Designing a minibinder against a cupin barrel protein

The target is Cupin 2 conserved barrel domain protein, from Bacteroidota.

Target sequence: MKVEKEVICLGHRIIPHQTSGSYDLIEGISAPGVPGPPPHYHSKYHEVFVVTEGALEFLIDGNPVTVKAGESIDIPANTLHTFTNQGESNCRYLNIHSPKGFLGLFETFGVDASEQHAFEKSVAPDVISRVLQRATDFDMHIIVS

Starting binder sequence: NIEEKKAEYAAVEPEDYFEAEVIAEHQLAPARSGYGDYSPEEIEELKAIYEEMKRLGKEYLAAQ

The two are predicted to dock like this:
Amino acid sequence: MKVEKEVICLGHRIIPHQTSGSYDLIEGISAPGVPGPPPHYHSKYHEVFVVTEGALEFLIDGNPVTVKAGESIDIPANTLHTFTNQGESNCRYLNIHSPKGFLGLFETFGVDASEQHAFEKSVAPDVISRVLQRATDFDMHIIVS
Amino acid sequence: NIEEKKAEYAAVEPEDYFEAEVIAEHQLAPARSGYGDYSPEEIEELKAIYEEMKRLGKEYLAAQ
């Protein structure tokens, strides 16, 4: 399994891993205060998060769930979810999507982390606008509320 | 320039309030992480604008 180049996607550091099985694997590093994705669900993808450092606060069908280092959360298809790092230090996690395909979002909108101003580029208004417009291409169904 | 930012948000059409909310929230993230040039007072003003847009967006969607 190869470690791919780190990208910044919507302000989150993402290290995708190539896999041969029916899943995509990424490693994520989220700084305090960076917003998670808008609340959304997937009609096909199942997800798992395994937190390895810090903690993530999830909203799962509107219910808050904190996932601490050493813990995991399973997110079945058709489950409304989002997450954020409400702590004061970086949170590091592994994230799996099954079946394969969701890695395409990070490949399409990720900014190479070695670029100057990569964080700012990843959250430029036109980038966010295009992510919202194309979310359904990646089975990401955003709930406007 | 905070006055430019205020003018940009005041010009947003109601059907675009959700997108503007998402953009604003992400644009404020560097300031929350120490990356932005905004003062604490300016951050508070931008947050107030963001919350007002959120309120207007909810009212617009409820009227649909």

All structures and binding effects here are model predictions, not experimental findings.

1. Does the E25Y/L61E mutant gain or lose affinity relative to the starting binder? Neither, by prediction, so the start remains the running best. On binder helix 2, Y25 rests against target P35 as the glutamate does. On helix 3, E61 gives up the leucine's contact with target V144 and S145, which suggests that this contact is dispensable here.

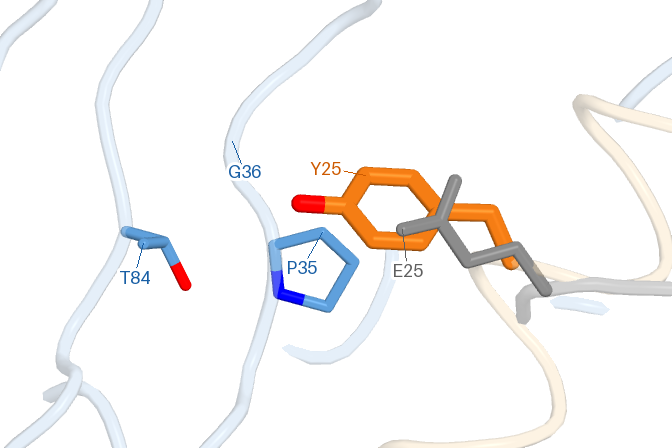
E25Y near target P35, G36 and T84, with the old side chain in gray, the new one in orange and target residues in blue. These views use one predicted model apiece and draw its polar contacts as dashes; the text follows the consensus of the predictions, so the two can differ.

2. If I23V/L61V were adopted, would it be worth keeping? No, predicted binding declines sharply. In the running best, I23 on helix 2 lies against target P125 and I128, and L61 against target V144 and S145. The mutant cannot be placed reliably, so it is only an inference that the shorter valines fail to reach these surfaces.

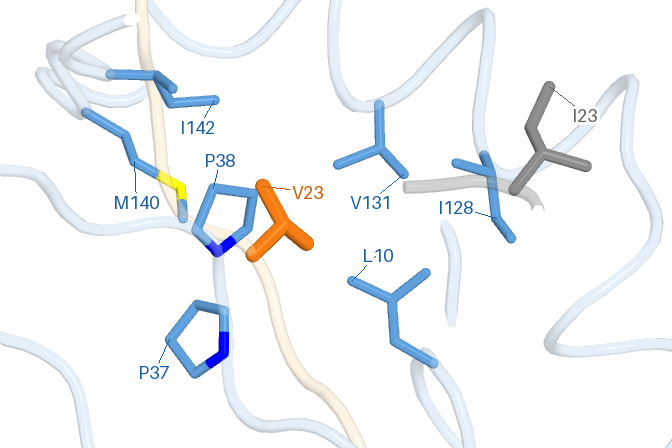
I23V, overlaid on the earlier design's pose, with target residues including P38, I128 and V131.

3. Does E25Y/Q27R do anything to binding at all? Not really: it is predicted to be neutral and is not kept. Binder Y25 again meets target P35. On helix 2, R27 stays against target P125 but loses the glutamine's hydrogen bond to the target V123 backbone. New contacts may compensate, as binder A29 reaches target F119 and binder P30 reaches target E120 and V123.

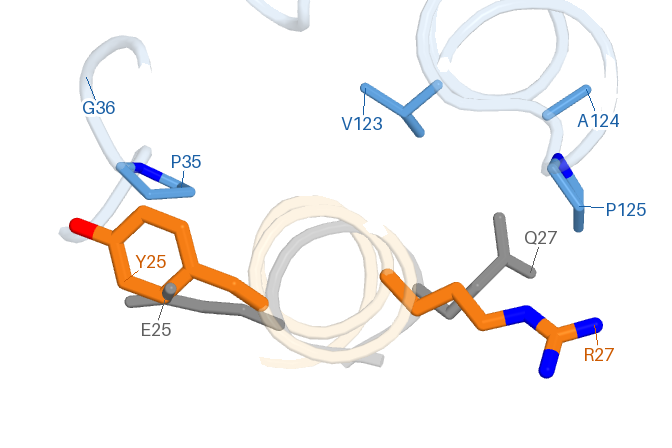
E25Y/Q27R with target P35, V123 and P125.

4. Compared with the running best, does E19Y/E25M have improved binding? No, modelled binding declines. Binder E19 hydrogen-bonds to target S129 and leans on L132, while binder E25 sits against target P35. A bulky tyrosine may fit poorly beside S129, but the mutant's placement is uncertain and either substitution could be responsible.

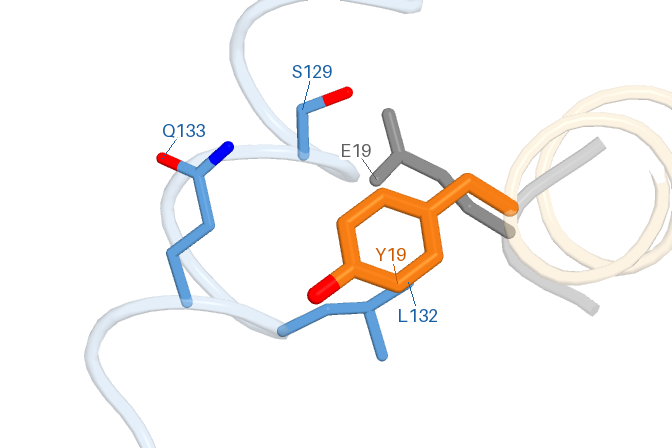
E19Y beside target S129, L132 and Q133.

5. Is F18M/I23A predicted to bind the target more strongly? No, it appears to bind more weakly. The ring of F18, on binder helix 2, nestles among target P38, I142 and V144, and binder I23 covers target P125 and I128. No dependable complex emerges for the mutant, though losing the ring and trimming the isoleucine plausibly leaves less nonpolar surface buried.

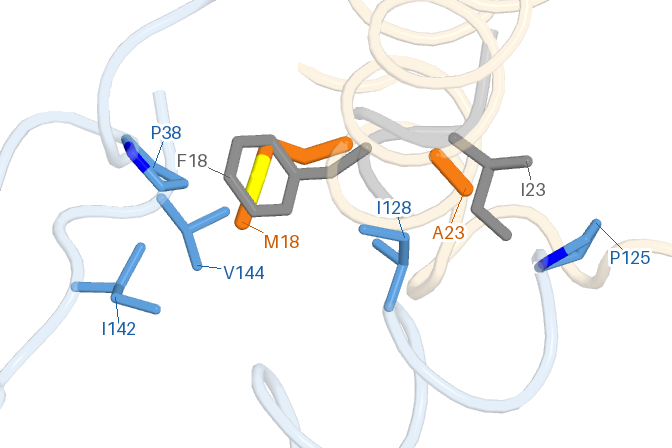
F18M/I23A with target P38, P125, I128, I142 and V144.

6. Does F18D/H26Y gain or lose affinity against the running best? It loses a great deal of predicted affinity. Aspartate would bring a charge to the hydrophobic patch that binder F18 occupies, which is probably costly. On the same helix, H26 fits among target L10, P35, V123 and I128, but without a trustworthy pose the tyrosine's effect there is unknown.

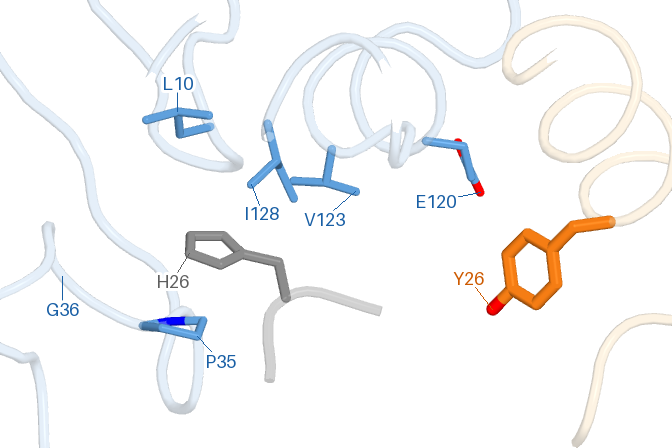
H26Y, overlaid on the earlier design's pose, with target L10, P35, V123 and I128.

7. Would S33M/L61Q be worth adopting? Yes, predicted binding improves greatly, and this mutant becomes the running best. On binder helix 2, S33 only grazes target P32 and V34, and M33 likewise grazes target A31 and V34. Binder Q61 keeps the leucine's contact with target V144 and S145, while binder H26 loses target L10. These contacts do not explain so large a gain, and neither substitution can be credited alone.

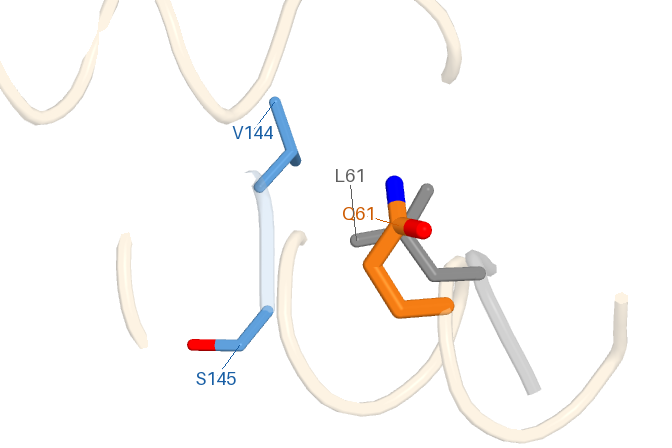
L61Q beside target V144 and S145.

8. Does I23E/Q61V have any effect on binding? Yes, it greatly weakens computed binding. Binder E23 still meets target P125 but lets go of I128, and binder V61 merely brushes target V144, where glutamine rests on both V144 and S145. Packing thins at both sites, and a carboxylate is probably a poor partner for proline and isoleucine.

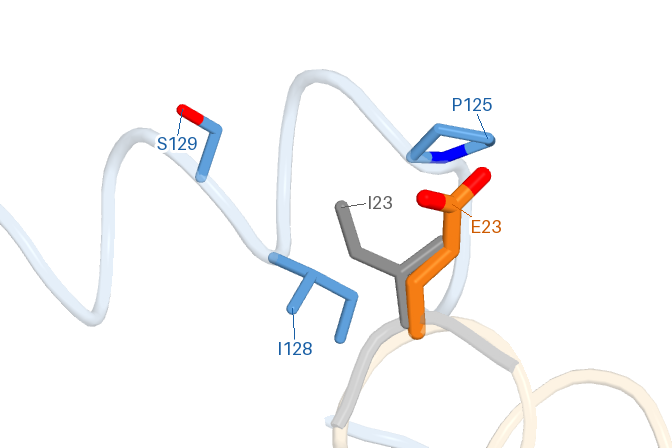
I23E with target P125, I128 and S129.

9. Does H26W/Y35M improve on the running best? No, predicted binding falls steeply. Binder H26 sits among target P35, V123 and I128, and Y35, in a binder loop, lies against target F119 and E120. Tryptophan may be too large and methionine may miss the aromatic contact, but the mutant's position is too uncertain to tell.

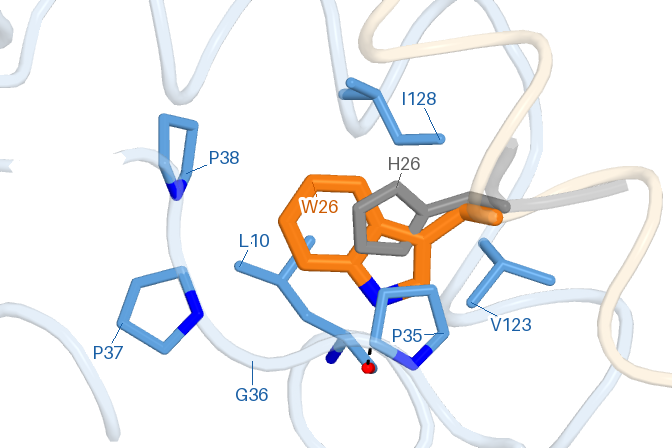
H26W with target residues including P35, V123 and I128.

10. Is Q27Y/M33T expected to bind more strongly? No, it appears to bind far more weakly. The substitutions remove the binder glutamine that hydrogen-bonds to the target V123 backbone and shorten the side chain near target A31 and V34. No reliable pose shows what replaces these contacts. Threonine, branched close to the backbone, may also suit helix 2 less well than methionine.

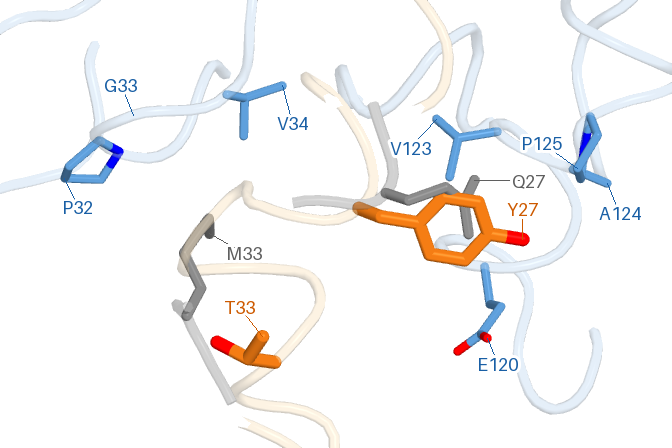
Q27Y/M33T with target G33, V34, V123 and P125.

11. Does E19F/Y35R lose or gain affinity? It is predicted to lose heavily. Binder F19 contacts target L132 and Q133 but lacks the glutamate's hydrogen bond to target S129. Binder R35 stays on target F119 and forms a salt bridge with E120. Elsewhere, binder H26 regains target L10, and binder R32 hydrogen-bonds to the target G33 backbone. Added contacts can mislead: losing the S129 bond or the tyrosine ring may outweigh them all.

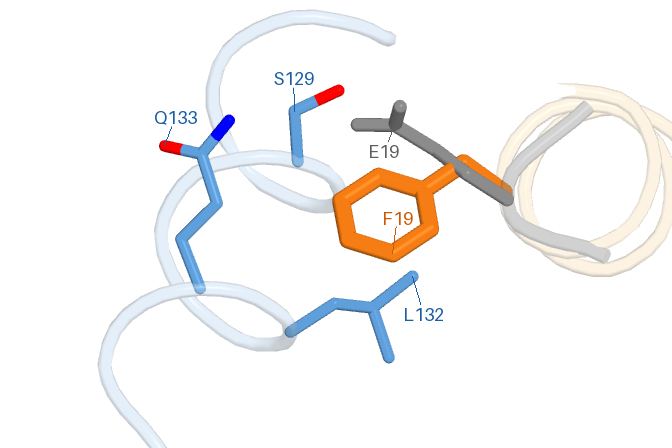
E19F beside target S129, L132 and Q133.

12. If M33L/K58L were adopted, would binding benefit? No, modelled binding declines sharply. Binder L33 loses the methionine's light touch on target A31 and V34, while L58 on helix 3 settles against target S145, which the lysine only skims. Such small contact changes leave the size of the drop unexplained.

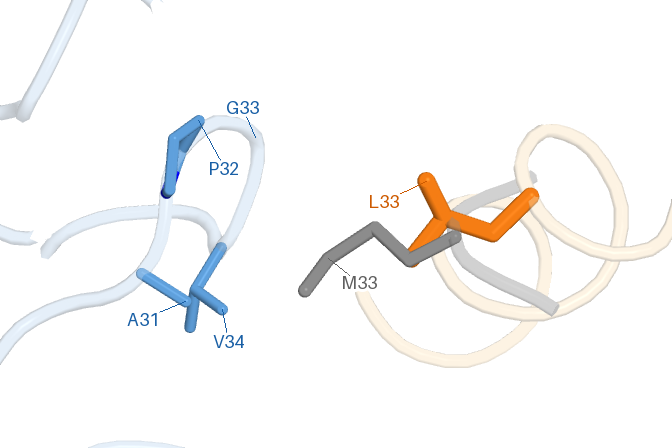
M33L near target A31, P32, G33 and V34.

13. Does I23Y/Q27Y change binding at all? Yes, it is predicted to weaken it severely. Binder I23 and Q27 lie a helical turn apart, and both touch target P125. The large rings may crowd that target helix, although the mutant has no well-defined placement to confirm this.

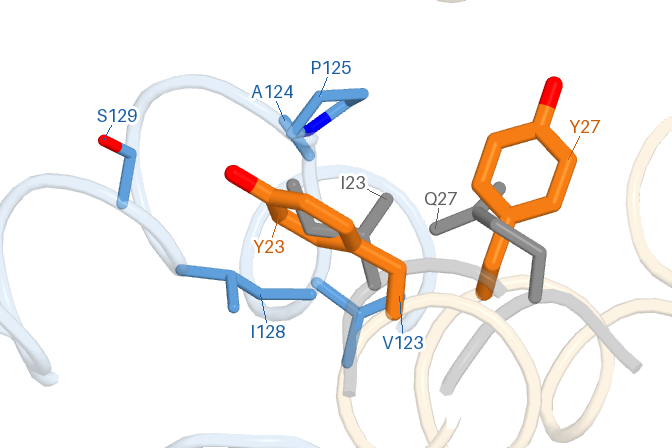
I23Y/Q27Y with target V123, P125 and I128.

14. Next to the running best, does H26R/P30M bind better? No, computed binding is far worse. Arginine brings a long, charged side chain to the nonpolar site around binder H26, and methionine replaces the helix 2 proline that touches target F119. Burying that charge is a plausible cost, but the mutant's contacts cannot be assigned with confidence.

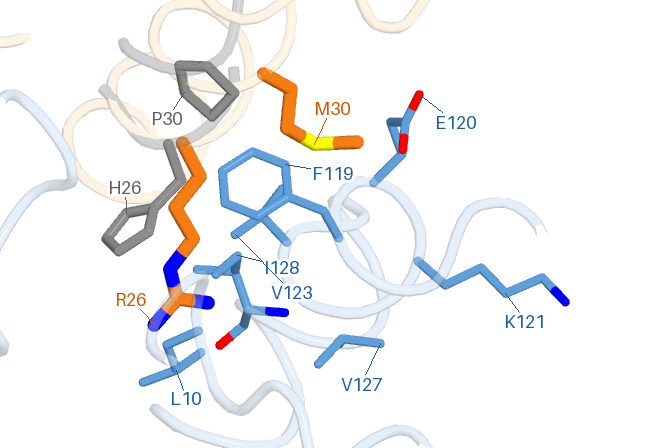
H26R/P30M, overlaid on the earlier design's pose, with target F119, E120, V123 and I128.

15. Is Q27M/P30L predicted to bind more strongly? Yes, it appears to, and it becomes the running best. Where binder P30 touches only target F119, L30 spans F119, E120 and V123. Binder M27 makes no lasting contact, giving up target P125 and the hydrogen bond to V123. Binder M33 and K58 now rest on target G33 and S145 respectively, while binder V22 leaves target P38. Leucine may help by covering more surface and suiting a helix better than proline, though it is not tested alone.

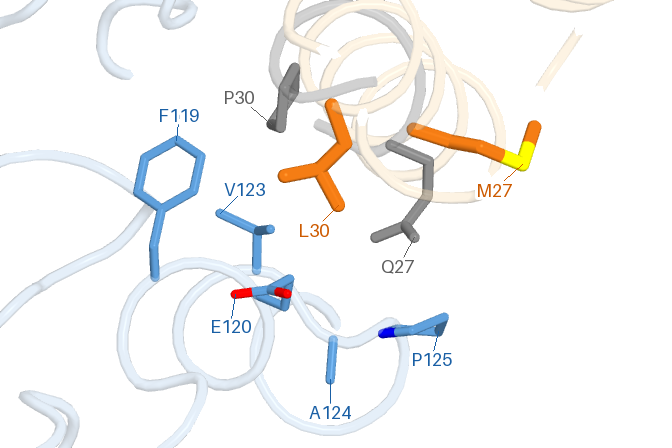
Q27M/P30L with target F119, E120, V123 and P125.

16. Does I23S/H26Y gain or lose affinity relative to the running best? It loses a great deal in the prediction and is not kept. Binder S23 scarcely reaches target P125 and I128, which isoleucine covers, and binder K58 leaves target S145. Binder Y26 keeps the histidine's partners and adds both packing and a backbone hydrogen bond with target L10. Lost packing at position 23 is a likely cause, though the tyrosine may contribute.

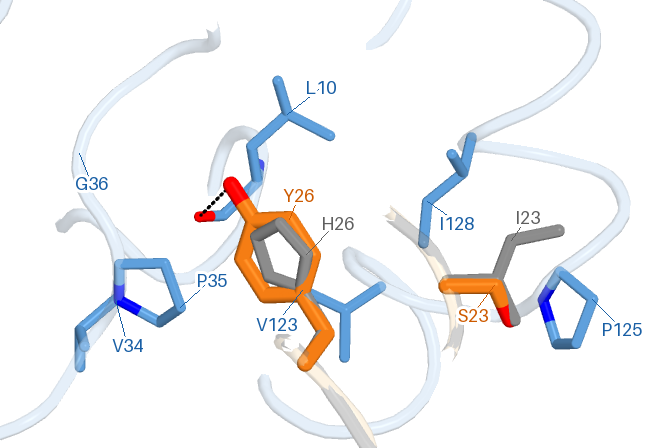
I23S/H26Y with target L10, P35, V123, P125 and I128.

The best design overall is mutant 15, which carries Q27M/P30L/S33M/L61Q. It is predicted to bind far better than the start, and its interface is modelled with confidence.

Final binder sequence: NIEEKKAEYAAVEPEDYFEAEVIAEHMLALARMGYGDYSPEEIEELKAIYEEMKRLGKEYQAAQ

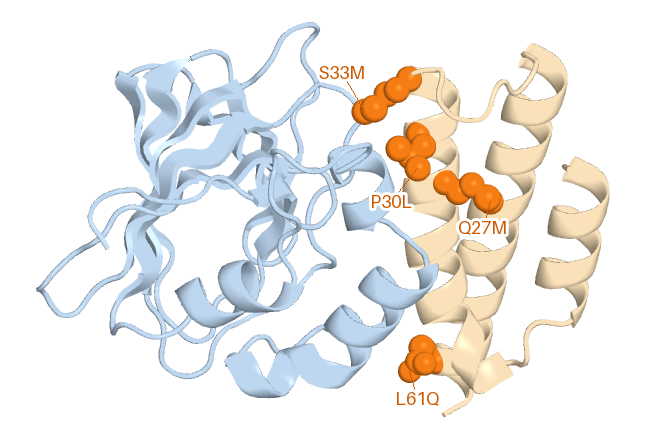
The whole final complex, with the target in pale blue, the binder in pale orange and side chains that differ from the start as orange spheres.

The predictions favor a binder whose helix 2 presents a largely nonpolar face. That means an aromatic F18 against target L132, I142 and V144, aliphatic V22 and I23 across target P125, I128 and L132, and a compact H26 ring among target P35, V123 and I128. Binder E19 adds a hydrogen bond to target S129. Further along, they favor hydrophobic L30 and aromatic Y35 over target F119 and E120, a flexible M33 against target G33, V34 and F119, and a polar Q61 beside target V144 and S145.

Binder position 25 appears to accept tyrosine, and position 27 can do without its hydrogen bond. The predictions disfavor mutants that shrink, charge or enlarge binder I23, replace F18, E19, H26 or Y35, or carry tyrosine at 27, threonine or leucine at 33, or valine at 61. Because every mutant pairs two substitutions, each of these preferences remains an inference.